Interviewer: The site mixes acidic side chains with aromatic rings and methionines, so a binder must satisfy charges while covering greasy surface. The target is an NTF2 fold immunity protein domain-containing protein from Duganella sp. Root198D2.

Target: MATTETMLGNAKAVATEFFHEMTEWEKWCAEFDVNRSSEETHELRLTRLEAIFNNYLTAKALKHKQSRYEFLDFEMPPEFSHGISSVEPAEGGKVWVYKPTGMMNGRARFLMESEDGTWKVAFREDDVANTGKWRKALDL

Starting nanobody: QVQLVESGGGLVQAEGSLRLSCLVSGDISSIYKMGWYRQAPGKQREFVARIKLDDLLEYADSVRGRFTISKDNSKKTLYLQMGSLQPEDTAVYYCRLIRGYTYWGQGTQVTVSS

This is the structural model for those sequences.
Amino acid sequence: MATTETMLGNAKAVATEFFHEMTEWEKWCAEFDVNRSSEETHELRLTRLEAIFNNYLTAKALKHKQSRYEFLDFEMPPEFSHGISSVEPAEGGKVWVYKPTGMMNGRARFLMESEDGTWKVAFREDDVANTGKWRKALDL
Amino acid sequence: QVQLVESGGGLVQAEGSLRLSCLVSGDISSIYKMGWYRQAPGKQREFVARIKLDDLLEYADSVRGRFTISKDNSKKTLYLQMGSLQPEDTAVYYCRLIRGYTYWGQGTQVTVSS
Repeated sequence: MATTETMLGNAKAVATEFFHEMTEWEKWCAEFDVNRSSEETHELRLTRLEAIFNNYLTAKALKHKQSRYEFLDFEMPPEFSHGISSVEPAEGGKVWVYKPTGMMNGRARFLMESEDGTWKVAFREDDVANTGKWRKALDL
Repeated sequence: QVQLVESGGGLVQAEGSLRLSCLVSGDISSIYKMGWYRQAPGKQREFVARIKLDDLLEYADSVRGRFTISKDNSKKTLYLQMGSLQPEDTAVYYCRLIRGYTYWGQGTQVTVSS
């Protein structure tokens, strides 16, 4: 039955692809970070990140991507390499996708929205120490 | 641009303490992320601790409970208080900050002897 289970599965699949692309971007960034000035590598890192965001973010999220670029960062080891821990329905036919942050028992969640039949990432929230207090992330 | 100057490293015995400082050449009250990374010989640089905007604190699990990150906006300084040090904490410690670009300090050596 094409129902809530199908919706969750489709959103999860897109989030999995997005996490994979972000993980590869982080690995690539880490390879060059310690060997070059941030000015030399910034535009190259930004250009690659823009390609990912254009494929996976909602139209609304793309209008606000500038703040992500101001706070552009990657982790060693990659933050996005943590797998999806759960998915659940959100209001309005949307989907929450959860993952661990890899520190302080923290969690991140991503709001997935369907745009004309294509699932996209709308925004991220963090629960830094698993306290139940979610804060909207500026750096997605 | 932004300059970072680290200090406070040195040689210390296991279970000892050190405080690292990172002096920043500009205002730090509105910086989105600033923090500490470390690199042991032959290993990749790894995350240690950071302050995000609105004083959100994050720690690597390996240092949680032993290290404390803080800042003093009036002194334009980021701190890392390191306690219960172990030989595995031996590394060059780097200050990092994001302000349009990513900036790194020169690093300061911490050596923990048994």

Designer: Every structure and outcome here is computed, not measured. Numbering is sequential along each chain. Substitutions are in the nanobody, and the partners it touches are target residues.

Interviewer: What is the expected effect of Thr102→Ile in CDR3?

Designer: Thr102 hydrogen-bonds through its backbone to Ser38. The substitution is expected to enhance binding, making this variant the incumbent, our best so far. Isoleucine keeps that bond and reaches Phe74, probably burying more nonpolar surface.

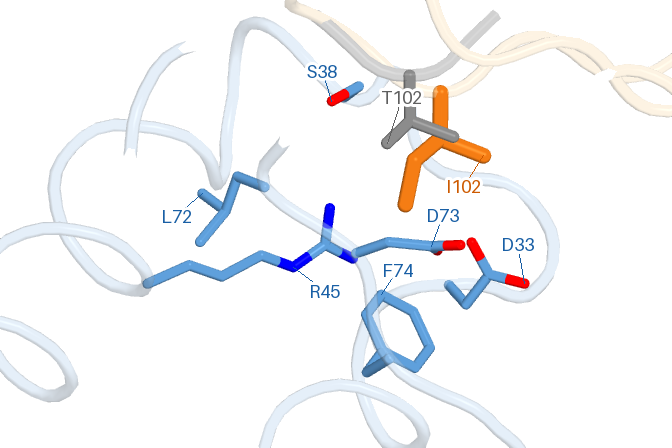
Thr102→Ile near target Ser38 and Phe74, with the old side chain gray, the new orange and target residues blue. Only one of the repeated predictions is pictured each time, with dashes for its possible hydrogen bonds; a bond that most other predictions lack is treated as absent in the text.

Interviewer: Would Tyr32→Phe, Leu57→Ile and Ile102→Leu disrupt binding?

Designer: Tyr32, in CDR1, contacts Phe71 and hydrogen-bonds to Asp139. Leu57 grazes Met104 and Val128; Ile102 meets Ser38 and Phe74. Yes, predicted binding weakens. Only position 32 changes partners, losing Asp139, so I suspect the missing hydroxyl.

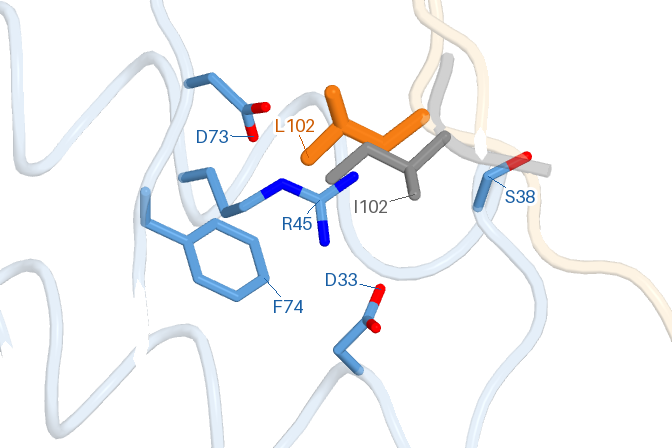
Ile102→Leu near target Ser38 and Phe74.

Interviewer: Is Ser30→Asn with Asp55→Gly and Leu56→Ile better or worse?

Designer: Of these, only Leu56, in CDR2, has a steady partner, Val128. Predicted binding improves, and all three carry forward. Ile56 adds Arg135, while Tyr32 and Gly100 gain hydrogen bonds and Arg96 loses one. The credit cannot be divided.

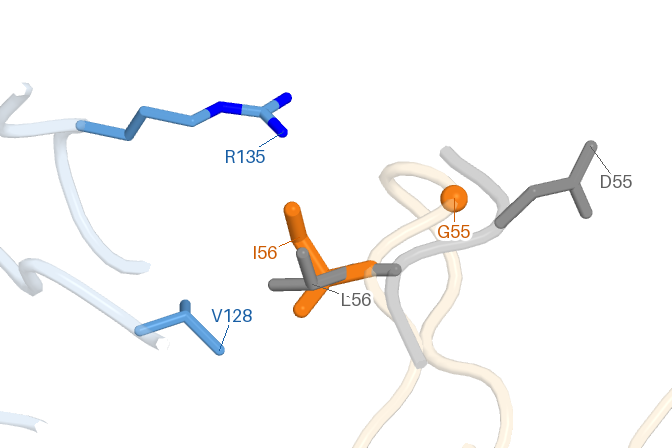
Leu56→Ile and Asp55→Gly with target Val128 and Arg135.

Interviewer: What happens with Tyr32→Lys, Leu53→Ile and Ile98→Arg?

Designer: Tyr32 engages Phe71, Leu138 and Asp139; Leu53 touches Phe71, and Ile98 touches Asp73. Modelled binding deteriorates sharply. Arg98 gains Leu72 and a salt bridge to Asp73, but Lys32 loses tyrosine's hydrogen bonds and Ile53 loses contact. The new charge pair apparently cannot compensate.

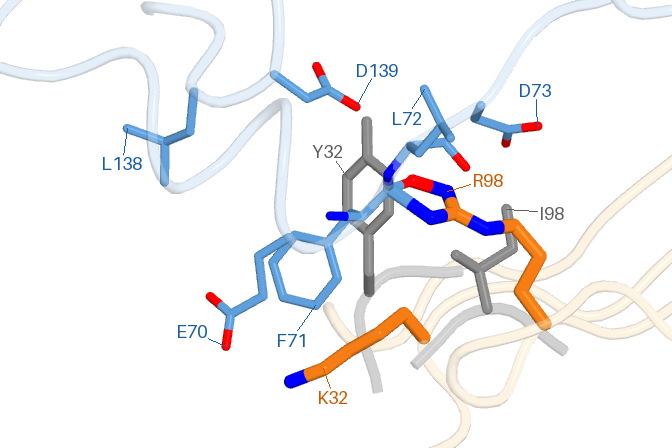
Tyr32→Lys and Ile98→Arg near target Phe71, Leu72, Asp73 and Asp139.

Interviewer: Is Glu58→Gln an improvement?

Designer: Glu58 rests against Met103. No, it is a predicted step backward. Glutamine adds Met104 and the framework gains Met76, but Tyr32 loses a hydrogen bond, and Leu53 and Ile56 lose contacts. That tradeoff gives no clear explanation.

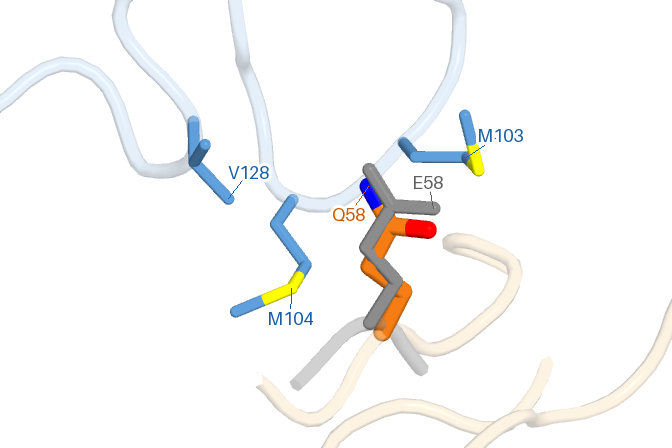
Glu58→Gln near target Met103 and Met104.

Interviewer: What should we expect from Arg50→Phe, Tyr59→Gly and Ile102→Val?

Designer: Arg50 forms a salt bridge with Glu75, Tyr59 skims Met103 and Met104, and Ile102 contacts Ser38 and Phe74. Binding is expected to diminish greatly, with no reliable placement of the nanobody. Leaving Glu75 without that counter-charge is one plausible cause.

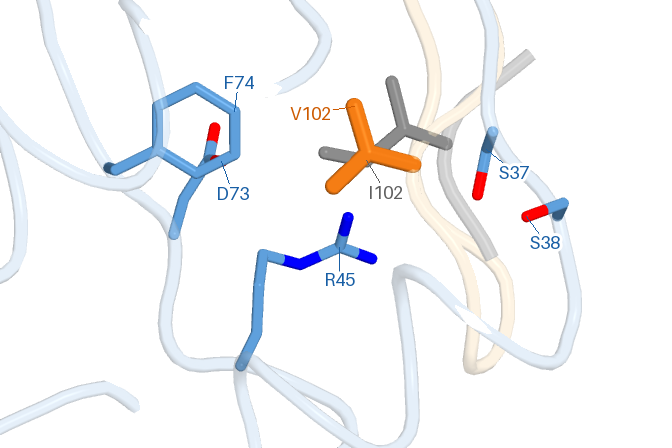
Ile102→Val near target Ser38 and Phe74.

Interviewer: Would Tyr32→Gln, Leu57→Phe and Arg96→Lys disturb the interface?

Designer: Tyr32 holds Phe71, Leu138 and Asp139, Leu57 is peripheral, and Arg96 pairs with Asp73. Yes, predicted binding is badly disrupted. Lys96 keeps the salt bridge, but Gln32 retains only Phe71, suggesting that polarity alone cannot replace tyrosine.

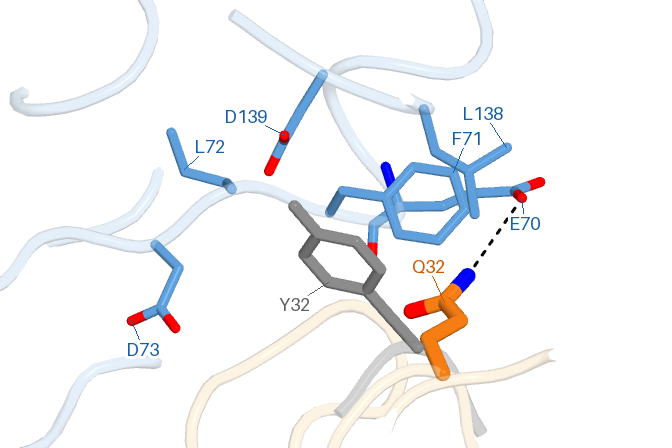
Tyr32→Gln near target Phe71, Leu138 and Asp139.

Interviewer: How does Ser29→Thr with Lys52→Arg and Gly100→Lys compare?

Designer: Ser29 has no steady partner, Lys52 brushes Asp126, and Gly100's backbone bonds to His42. Predicted binding is better, so this becomes the incumbent. Arg52 lies against Leu138, Lys100 grazes Glu70, and framework contacts with Glu75 and Met76 grow. Added positive charge may suit this acidic surface, though no substitution is isolated.

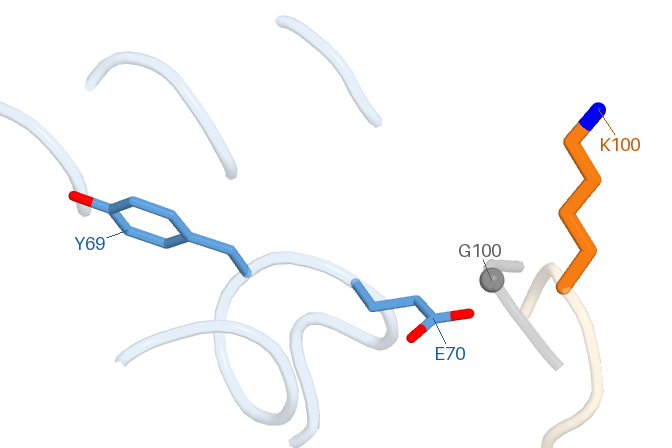
Gly100→Lys near target Tyr69 and Glu70.

Interviewer: What happens with Glu58→Leu, Arg96→Ser and Lys100→Phe?

Designer: Glu58 contacts Met103 and Met104, Arg96 bonds to Asp73 and the Phe74 backbone, and Lys100 skims Glu70. Computed binding deteriorates severely, and no convincing complex emerges. Serine is short and uncharged, so losing the Asp73 pairing could explain it.

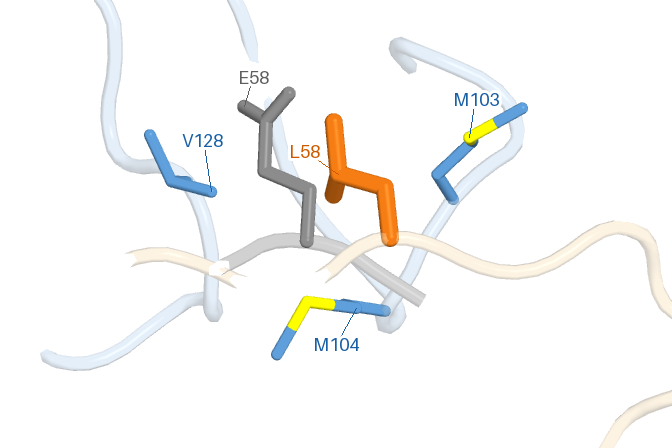
Glu58→Leu near target Met103 and Met104.

Interviewer: Do Arg50→Lys, Ile98→Asp and Tyr101→Phe improve on the incumbent?

Designer: Arg50 pairs with Glu75, Ile98 covers Phe71 and Asp73, and Tyr101 lies along Ser38, Glu39 and His42. No, the prediction is a large step backward. Lys50 and Phe101 keep their partners, but Asp98 sits near Asp73, probably repelling it. Bonds to Asp139 also vanish.

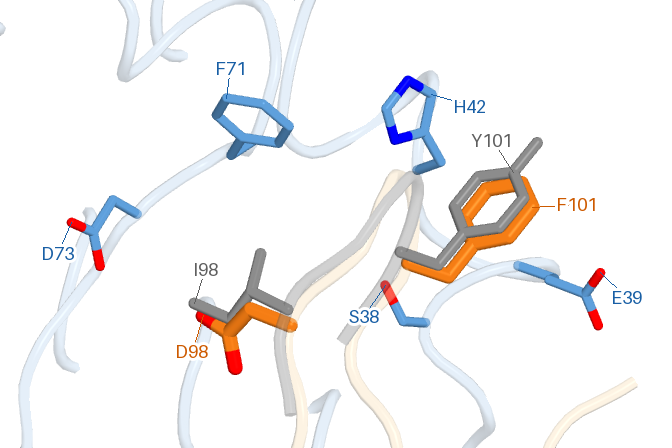
Tyr101→Phe and Ile98→Asp with target Ser38, Glu39, His42, Phe71 and Asp73.

Interviewer: What is expected of Tyr32→Glu, Asp54→Leu and Ile98→Val?

Designer: Tyr32 and Ile98 share Phe71, Tyr32 also bonds to Asp139, and Asp54 brushes Leu138. Binding is expected to fall steeply. Glu32 disengages, Val98 loses Phe71, and the nanobody's Lys33 loses salt bridges to Asp73 and Asp139. Another acid here plausibly unsettles the network.

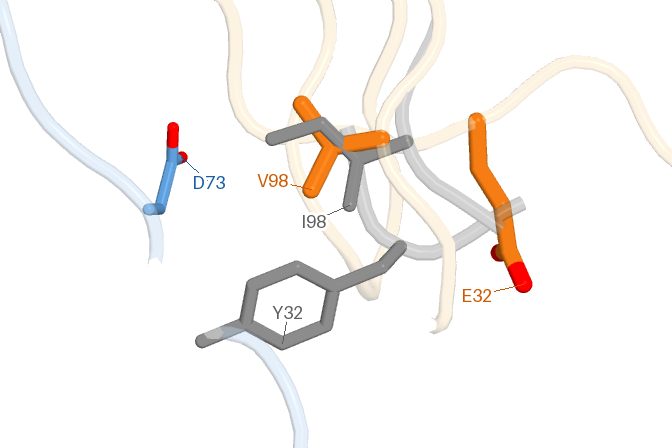
Tyr32→Glu and Ile98→Val with target Asp73, the old binder laid onto the new pose.

Interviewer: Would Tyr32→Phe, Arg99→Ile and Ile102→Lys disrupt binding?

Designer: Tyr32 bonds to Asp139, Arg99 grazes Phe71, and Ile102 sits against Ser38 and Phe74. Yes, drastically in the prediction, which finds no dependable arrangement. Losing the hydroxyl and bringing a charge toward Phe74 could both contribute.

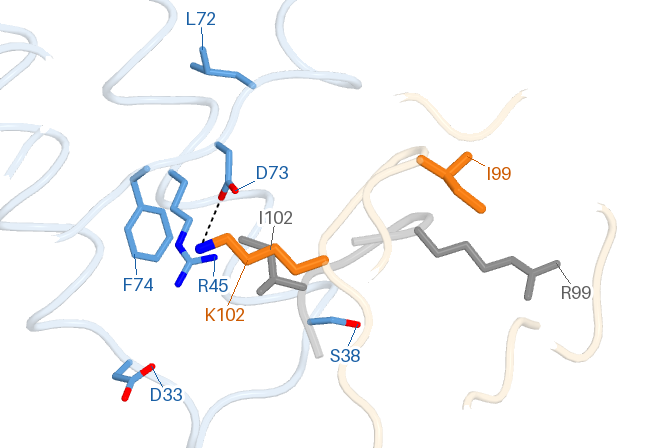
Ile102→Lys and Arg99→Ile with target Ser38, Asp73 and Phe74.

Interviewer: Is Tyr32→Gly with Arg96→Leu and Tyr101→Trp better or worse?

Designer: These residues engage Asp139, Asp73 and the helix around Glu39, respectively. Predicted binding is far worse, and the pose is uncertain. Removing partners for both aspartates may suffice, so tryptophan cannot be judged.

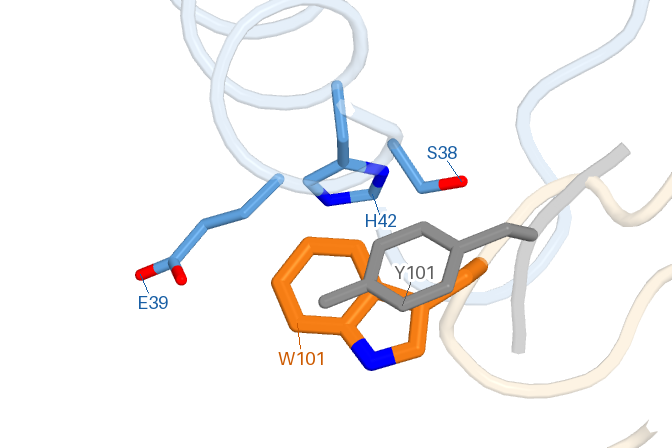
Tyr101→Trp near target Ser38, Glu39 and His42.

Interviewer: What happens with Arg52→Gly, Tyr59→Phe and Arg99→Asn?

Designer: Arg52 contacts Leu138, Tyr59 skims Met103 and Met104, and Arg99 grazes Phe71. Modelled binding deteriorates. Phe59 gains packing and a backbone bond with Met104, but Gly52 disengages and Lys33 loses Asp139. Shedding two positive charges may outweigh the gain.

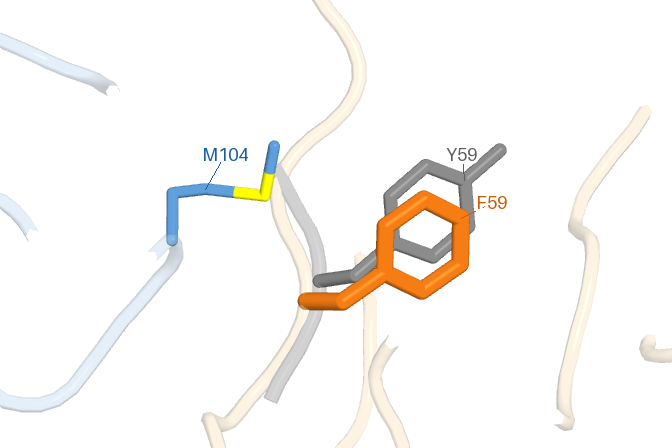
Tyr59→Phe beside target Met104.

Interviewer: Are Arg52→Lys, Arg99→Leu and Ile102→Met an improvement?

Designer: The originals touch Leu138, Phe71 lightly, and Ser38 with Phe74, respectively. No, they are a large predicted setback. Met102 adds Asp73, but Lys52 loses Leu138 and Arg96 loses its bond to Phe74. These modest shifts hardly explain so large a drop.

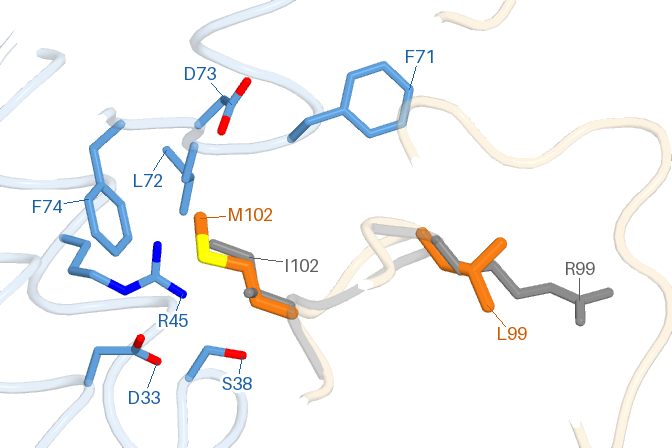
Ile102→Met and Arg99→Leu with target Ser38, Phe71, Asp73 and Phe74.

Interviewer: What is the expected effect of Leu53→Ile, Glu58→Gln and Tyr59→Leu?

Designer: Leu53 now lacks a steady partner, Glu58 contacts Met103 and Met104, and Tyr59 only skims them. Binding is expected to strengthen, giving a new incumbent. Leu59 nestles against Met104 with a backbone bond, and the nanobody's Asp61 bonds to Gly102 and Asn105, plausibly securing that loop. Glu58→Gln alone fared worse earlier, so context seems to matter.

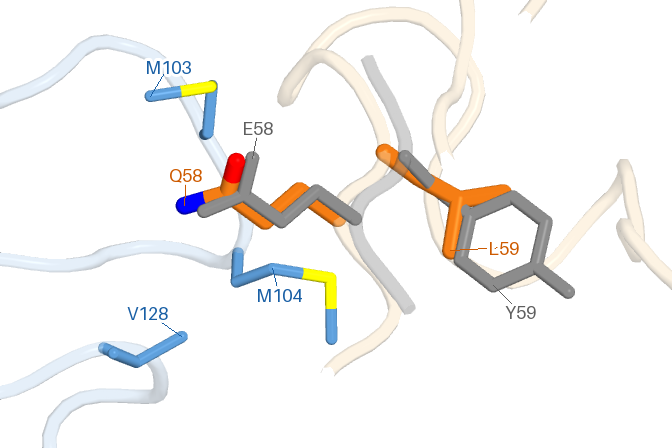
Glu58→Gln and Tyr59→Leu near target Met103 and Met104.

Interviewer: Which design is best overall?

Designer: That last variant, predicted to bind far better than the start, with a confidently modelled interface.

Final nanobody: QVQLVESGGGLVQAEGSLRLSCLVSGDITNIYKMGWYRQAPGKQREFVARIRIDGILQLADSVRGRFTISKDNSKKTLYLQMGSLQPEDTAVYYCRLIRKYIYWGQGTQVTVSS

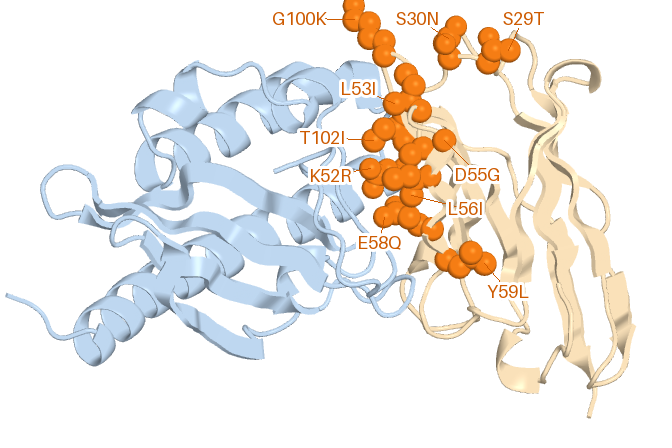
The final complex, target pale blue and binder pale orange, with side chains that differ from the start as orange spheres.

Interviewer: So what does this target want?

Designer: The predictions favor positive partners for its acids: binder Lys33 for Asp73 and Asp139, Arg96 for Asp73, and Arg50 for Glu75. They favor Tyr32, offering a ring to Phe71 and a hydroxyl to Asp139, and nonpolar Ile98 and Ile102 against Phe71 and Phe74. Around these, binder Arg52 meets Leu138, Ile56 meets Val128, Leu59 and Asp61 hold the Met104 loop, Tyr101 lines the helix, and framework aromatics cover Met76.

Avoid acids at binder positions 32 and 98, replacing Tyr32, or removing the charge at 50 or 96. Those warnings come from combined substitutions; the only gain isolated to one substitution is Thr102→Ile.